The target was a DUF423 domain-containing protein from Fungi incertae sedis.

Target sequence: MPSNVLLKAAAILGGTSIGLCSYGSHSIKNIQGITERQIESWSTASKYQQFGALSLLCLYSISKTSAIKPKRISLSATLIFSGTLMFSGSIYLLVLNKDRFKFLGPVTPIGGLAMMAGWFALLF

Starting antibody Fv, with heavy (H:) and light (L:) chains each numbered sequentially: VH: QVQLVQSGAEVKKPGSSVKVSCKASGYTSTSYYISWVRQAPGQGLEYLGYITPEDGETNYNEKFKGRVTITADKSTSTAYMELSSLRSEDTAVYYCARGKTYILDPTGIDVWGQGTMVTVSS VL: DVVMTQSPLSLPVTLGQPASISCRSSQSLDDFFIPTRLNWFQQRPGQSPRRLIYKASNRDSGVPDRFSGSGSGTDFTLKISRVEAEDVGVYYCMQYNKRQPTFGQGTKLEIK

All structures and binding effects described here were computed, not measured.

Step 1, H:Y33F + H:I103T, gave a large predicted loss. In CDR-H3, H:Ile103 had nestled among target Ile28, Ile31, Ile34, Val95 and Leu96, while H:Tyr33 in CDR-H1 lay against target Gln32 and Gly33. The variant could not be placed reliably. A smaller, polar threonine probably suited that hydrophobic patch poorly, though the missing tyrosine hydroxyl may also have mattered.

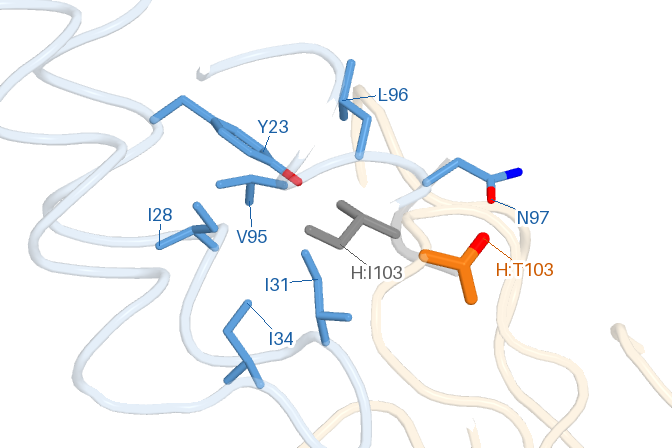
H:I103T near target Ile28, Ile31, Val95 and Leu96, with the old side chain gray, the new one orange and target residues blue. Each close-up shows one of several predicted models, with close polar atoms joined by dashes; the text goes by what most predictions agree on, which may be fewer bonds.

In step 2, H:S29H + L:F33H, predicted affinity fell. H:Ser29 in CDR-H1 had hydrogen-bonded to target Asp99, and L:Phe33 in CDR-L1 had rested on target Tyr23. Neither histidine made a lasting contact, and the salt bridge from H:Asp55 to target Arg37 also disappeared.

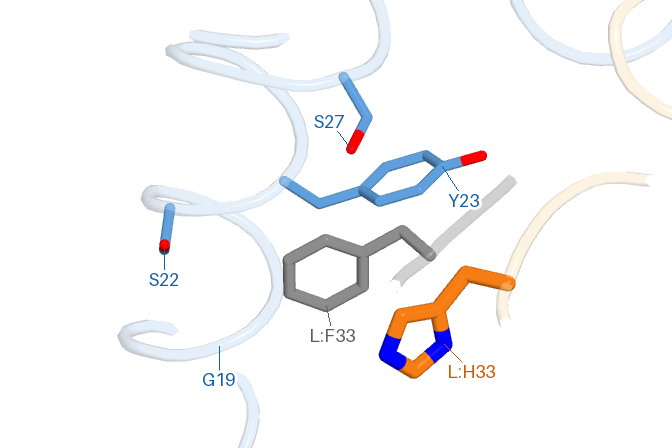
L:F33H beside target Tyr23 and Ser27.

Step 3, H:E57K + L:N97R, produced a poorer predicted binder. H:Glu57 in CDR-H2 sat near the like-charged target Glu36, so lysine might have seemed a natural fit. However, the glutamate also touched target Thr35 and bonded to the Glu36 backbone. L:Asn97 in CDR-L3 only grazed target Asn30. With no dependable pose for the variant, the cause stayed open.

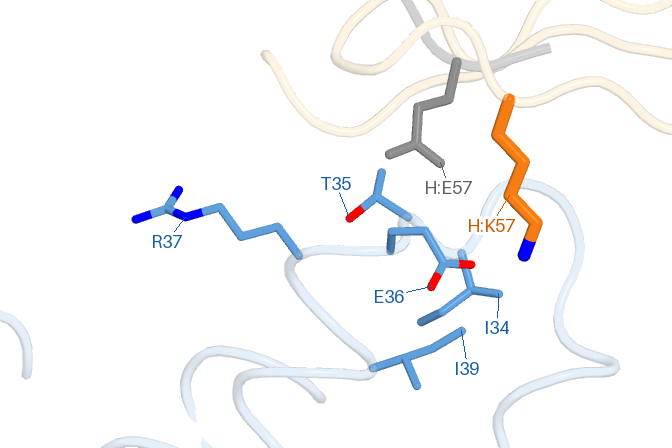
H:E57K near target Thr35, Glu36 and Arg37.

H:Y33G + L:N97S, in step 4, was expected to hurt badly. Glycine removed the ring that had covered target Gln32 and Gly33, and the binding mode became uncertain. That missing ring seemed a likelier cause than the change at the peripheral L:Asn97, although the two were not separated.

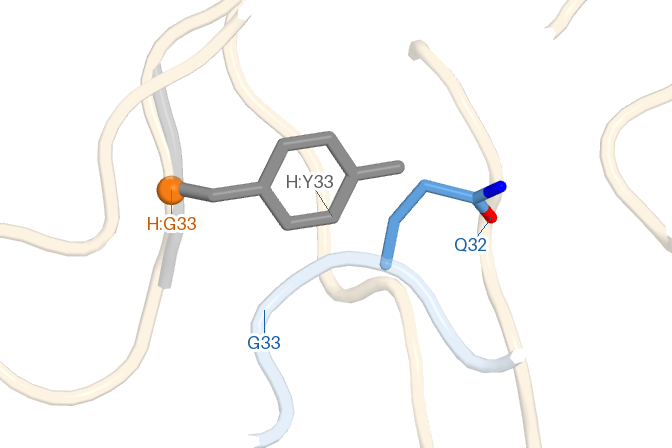
H:Y33G laid onto the earlier design's pose, with target Gln32 and Gly33.

Step 5 introduced L:F33L + L:R99K, and predicted affinity rose. L:Leu33 kept the packing against target Tyr23 and added a hydrogen bond to it through its own backbone, perhaps because a smaller side chain let the loop settle. In CDR-L3, L:Lys99 retained arginine's bonds to the backbone of target Asn30 and Ile34 and packed against Asn30, but lacked those to target Lys29 and Gln32 in this model. Both mutations entered the working design.

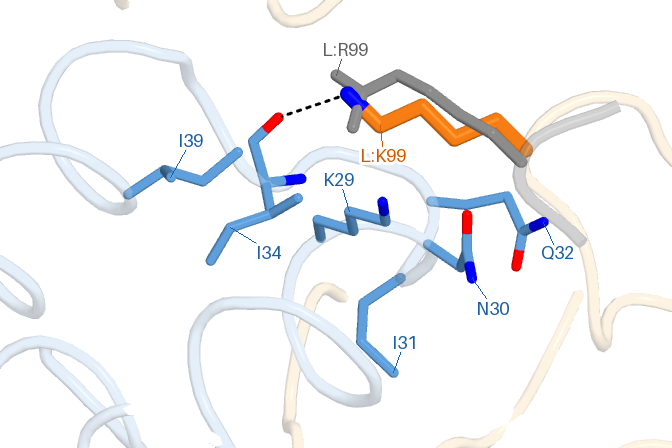
L:R99K with target Lys29, Asn30, Gln32 and Ile34.

With H:T101V + L:Y96L in step 6, the antibody was far less likely to bind, by the model. H:Thr101 in CDR-H3 had bonded to the backbone of target Gln32 and touched Gly33 and Ile34, while the backbone of L:Tyr96 in CDR-L3 also bonded to that glutamine. No convincing complex emerged. Valine lacks threonine's hydroxyl, but losing the tyrosine ring could equally have unsettled CDR-L3.

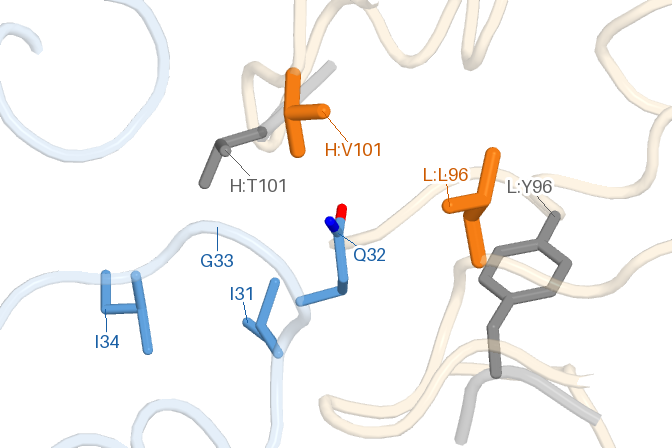
H:T101V + L:Y96L around target Gln32, Gly33 and Ile34.

Step 7, H:I103R + L:R37H, brought a steep predicted loss. Arginine put a charge where isoleucine had met the target's hydrophobic patch, and histidine replaced a CDR-L1 side chain that had leaned on target Ile31. The pose was unreliable, but the cost of burying a charge offered a plausible explanation.

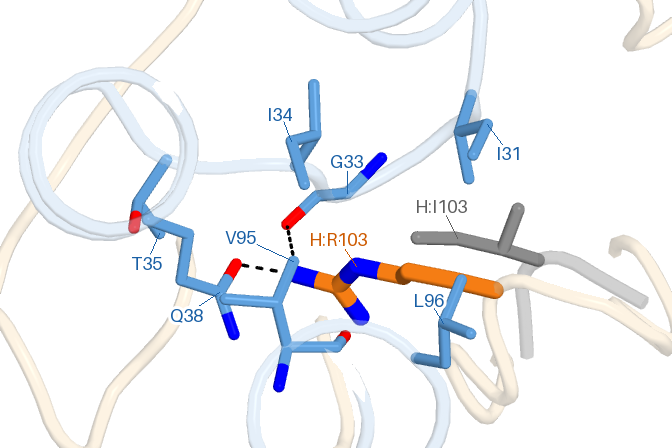
H:I103R among target Ile31, Ile34, Val95 and Leu96.

Step 8, H:K100V + L:Q100L, yielded a better predicted binder. Neither lysine nor valine at this CDR-H3 position engaged the target steadily, and the CDR-L3 residue only brushed target Gln32 before and after. H:Tyr50 even lost its packing against target Gly33, so the contacts did not explain the gain. The pair was carried forward.

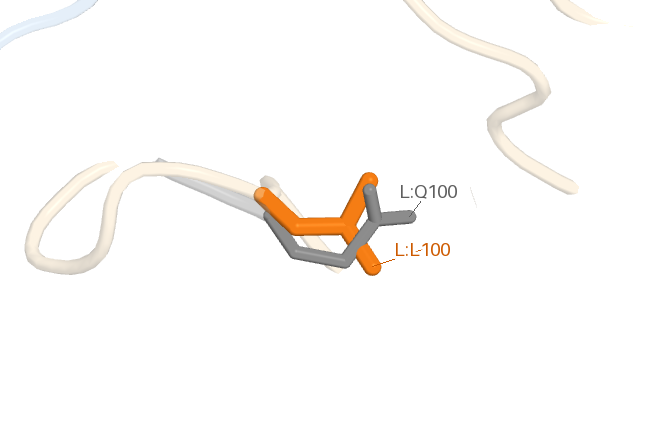
L:Q100L, with no target residue near enough to be drawn.

For H:L104Y + L:F32V in step 9, predicted affinity fell sharply. H:Leu104 in CDR-H3 had touched target Leu96, while L:Phe32 in CDR-L1 had packed against target Tyr23 and used its backbone to bond to target Ser27. Neither replacement held on, and L:Leu33 lost its bond to target Tyr23. Both sites may have depended on side-chain size.

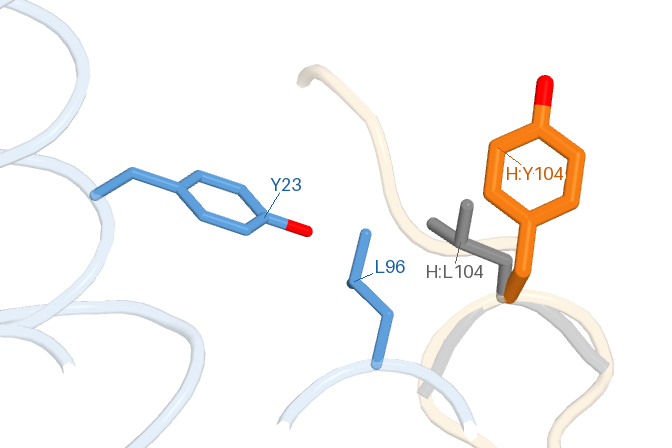
H:L104Y with target Tyr23 and Leu96.

Step 10, H:D55E + L:L33G, left predicted affinity about level. In CDR-H2, glutamate still touched target Thr35 but lacked aspartate's hydrogen bond. L:Gly33 gave up packing against target Tyr23 while preserving the backbone bond. New contacts from H:Tyr50 and H:Thr52 to target Gly33 may have compensated. The working design stayed as it was.

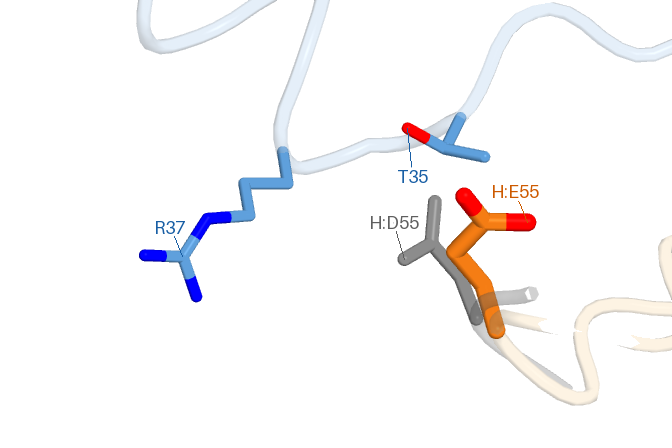
H:D55E beside target Thr35 and Arg37.

H:T30H + L:K99Q, in step 11, was expected to make little difference. Histidine in CDR-H1 traded threonine's side-chain bond to target Asp99 for contacts with target Lys98 and Lys102. L:Gln99 lost a backbone bond to target Gln32 that lysine made in the working design. Gains and losses apparently balanced, and neither mutation was kept.

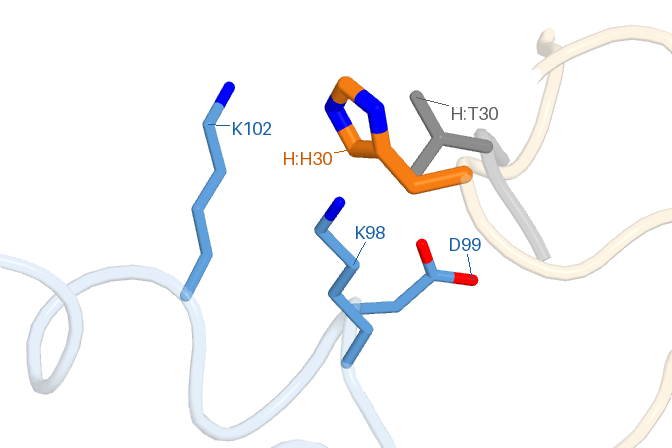
H:T30H near target Lys98, Asp99 and Lys102.

Step 12 combined H:T101I + L:P101S for a predicted gain. H:Ile101 stayed against target Gly33 but gave up threonine's bond to the target Gln32 backbone, suggesting that this bond alone had not decided step 6. In CDR-L3, serine hydrogen-bonded to target Gln32 where proline had only packed. H:Tyr33 and framework H:Tyr47 gained bonds to the same glutamine, and H:Tyr50 to the target Gly33 backbone. This network plausibly suited the polar amide, and both mutations joined the working design.

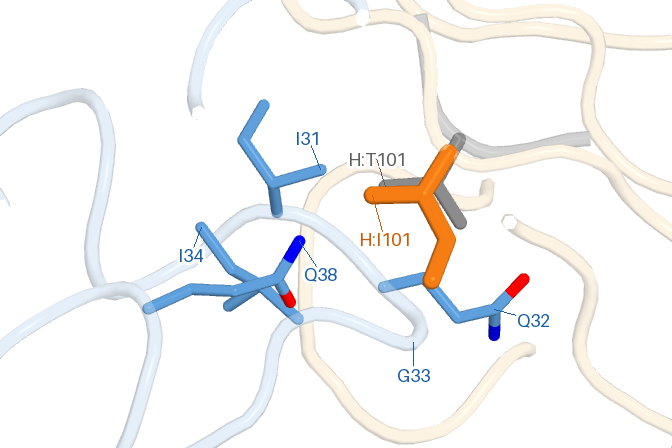
H:T101I with target Gln32, Gly33 and Ile34.

Step 13, H:Y50L + L:N97Q, made binding less likely, by the model. Leucine in CDR-H2 still reached target Gln32 but lost tyrosine's packing and hydrogen bond at target Gly33. L:Gln97 remained as marginal as the asparagine, and L:Arg37 slipped off target Ile31. The contacts pointed mainly toward the missing tyrosine.

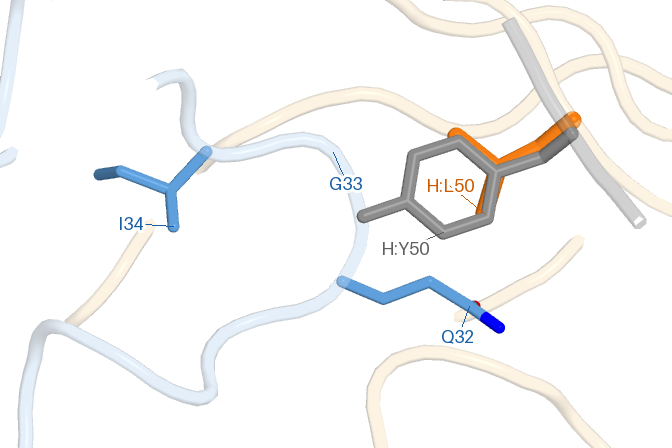
H:Y50L beside target Gln32 and Gly33.

In step 14, H:S29R + H:Y50F gave a predicted loss. H:Arg29 turned a hydrogen bond with target Asp99 into a salt bridge. H:Phe50 still touched target Gly33, but could not bond to its backbone and no longer met target Gln32. Together with step 13, this suggested that the tyrosine hydroxyl mattered.

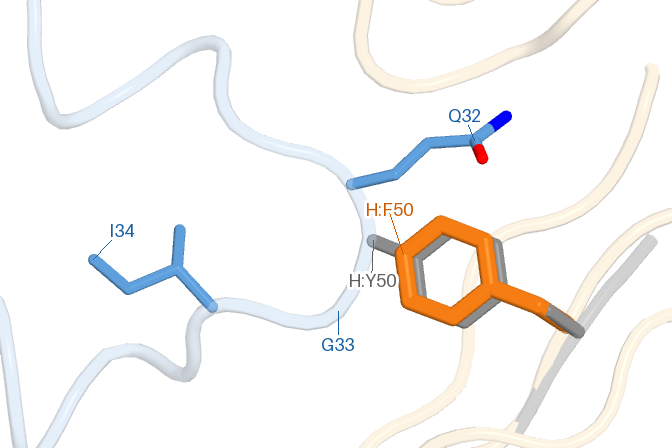
H:Y50F near target Gln32, Gly33 and Ile34.

The step 15 variant, H:E54M + L:F32L, was a poorer predicted binder. Neutral methionine in CDR-H2 removed a salt bridge to target Lys98. L:Leu32 scarcely reached target Tyr23 and Ser27, which phenylalanine had held. As in step 9, L:Leu33 lost its backbone bond, hinting that the neighboring ring helped position the loop.

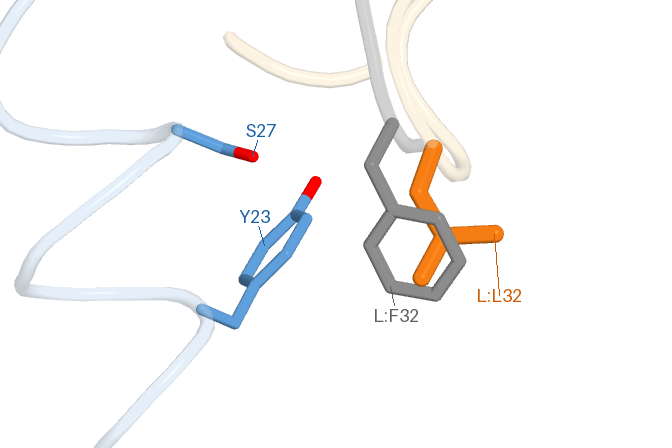
L:F32L with target Tyr23 and Ser27.

Step 16, H:Y102E + L:L33F, was expected to hurt greatly. H:Tyr102 in CDR-H3 had lain against target Asn97 and Asp99, bonding to the latter. Glutamate bonded only to target Asn97, possibly repelled by the aspartate. Restoring L:Phe33 kept packing against target Tyr23 but lost the backbone bond, and L:Phe32 lost its hold on target Tyr23 and Ser27.

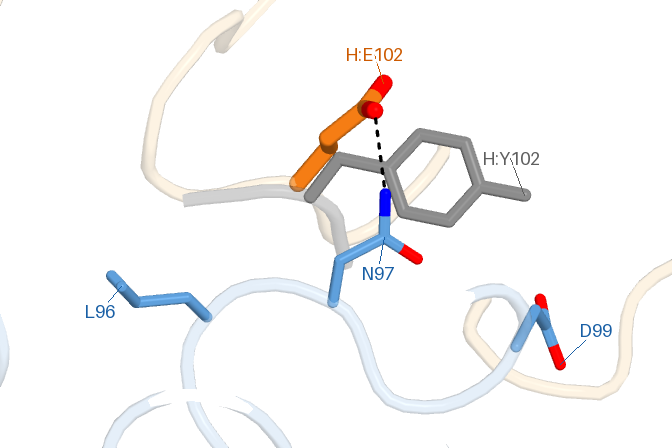
H:Y102E near target Leu96, Asn97 and Asp99.

With H:D55E + H:I101D in step 17, predicted affinity fell steeply. H:Glu55 still touched target Thr35 and had been tolerated in step 10, so suspicion rested on H:Asp101. It lost isoleucine's packing against target Gly33 and brought a charge to an uncharged stretch of the target loop. Hydrogen bonds from H:Tyr33 and H:Thr52 to that loop vanished, as did the H:Glu54 salt bridge.

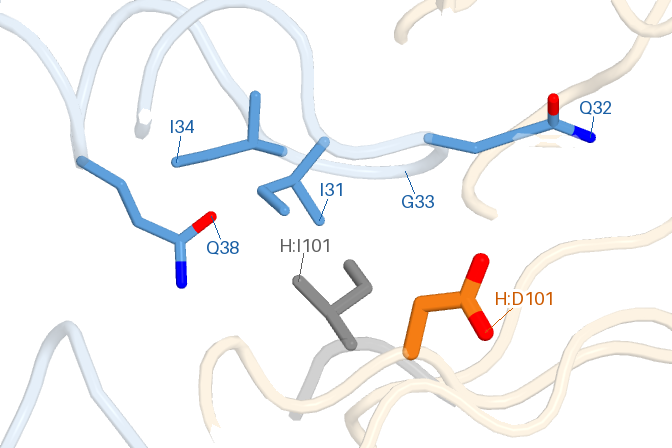
H:I101D among target Ile31, Gln32 and Gly33.

The best design overall was the working design from step 12, a far better predicted binder than the start. It carried H:K100V + H:T101I + L:F33L + L:R99K + L:Q100L + L:P101S.

Final sequence: VH: QVQLVQSGAEVKKPGSSVKVSCKASGYTSTSYYISWVRQAPGQGLEYLGYITPEDGETNYNEKFKGRVTITADKSTSTAYMELSSLRSEDTAVYYCARGVIYILDPTGIDVWGQGTMVTVSS VL: DVVMTQSPLSLPVTLGQPASISCRSSQSLDDFLIPTRLNWFQQRPGQSPRRLIYKASNRDSGVPDRFSGSGSGTDFTLKISRVEAEDVGVYYCMQYNKKLSTFGQGTKLEIK

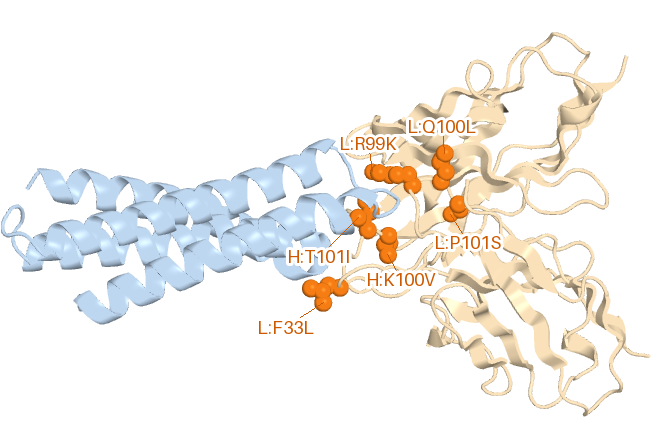
The whole final complex, with the target pale blue, the binder pale orange and side chains that differ from the start as orange spheres.

Because mutations came in pairs, preferences at single positions remained inferences. The predictions favored a binder that surrounded target Gln32 and Gly33 with hydroxyl-bearing side chains, namely H:Tyr33, H:Tyr47, H:Tyr50 and L:Ser101, alongside an uncharged H:Ile101. They favored aliphatic H:Ile103 and H:Leu104 at the hydrophobic patch around target Leu96, and aromatic L:Phe32 next to the smaller L:Leu33 at target Tyr23. Target Lys98 was best matched by acidic H:Glu54, and target Asp99 by hydrogen-bond donors such as H:Tyr102 and H:Ser29. The changes to avoid, by the model, were polar or charged replacements for H:Ile103, acids at H:101 or H:102, smaller side chains at L:32, and removal of the tyrosine rings or hydroxyls facing target Gln32 and Gly33.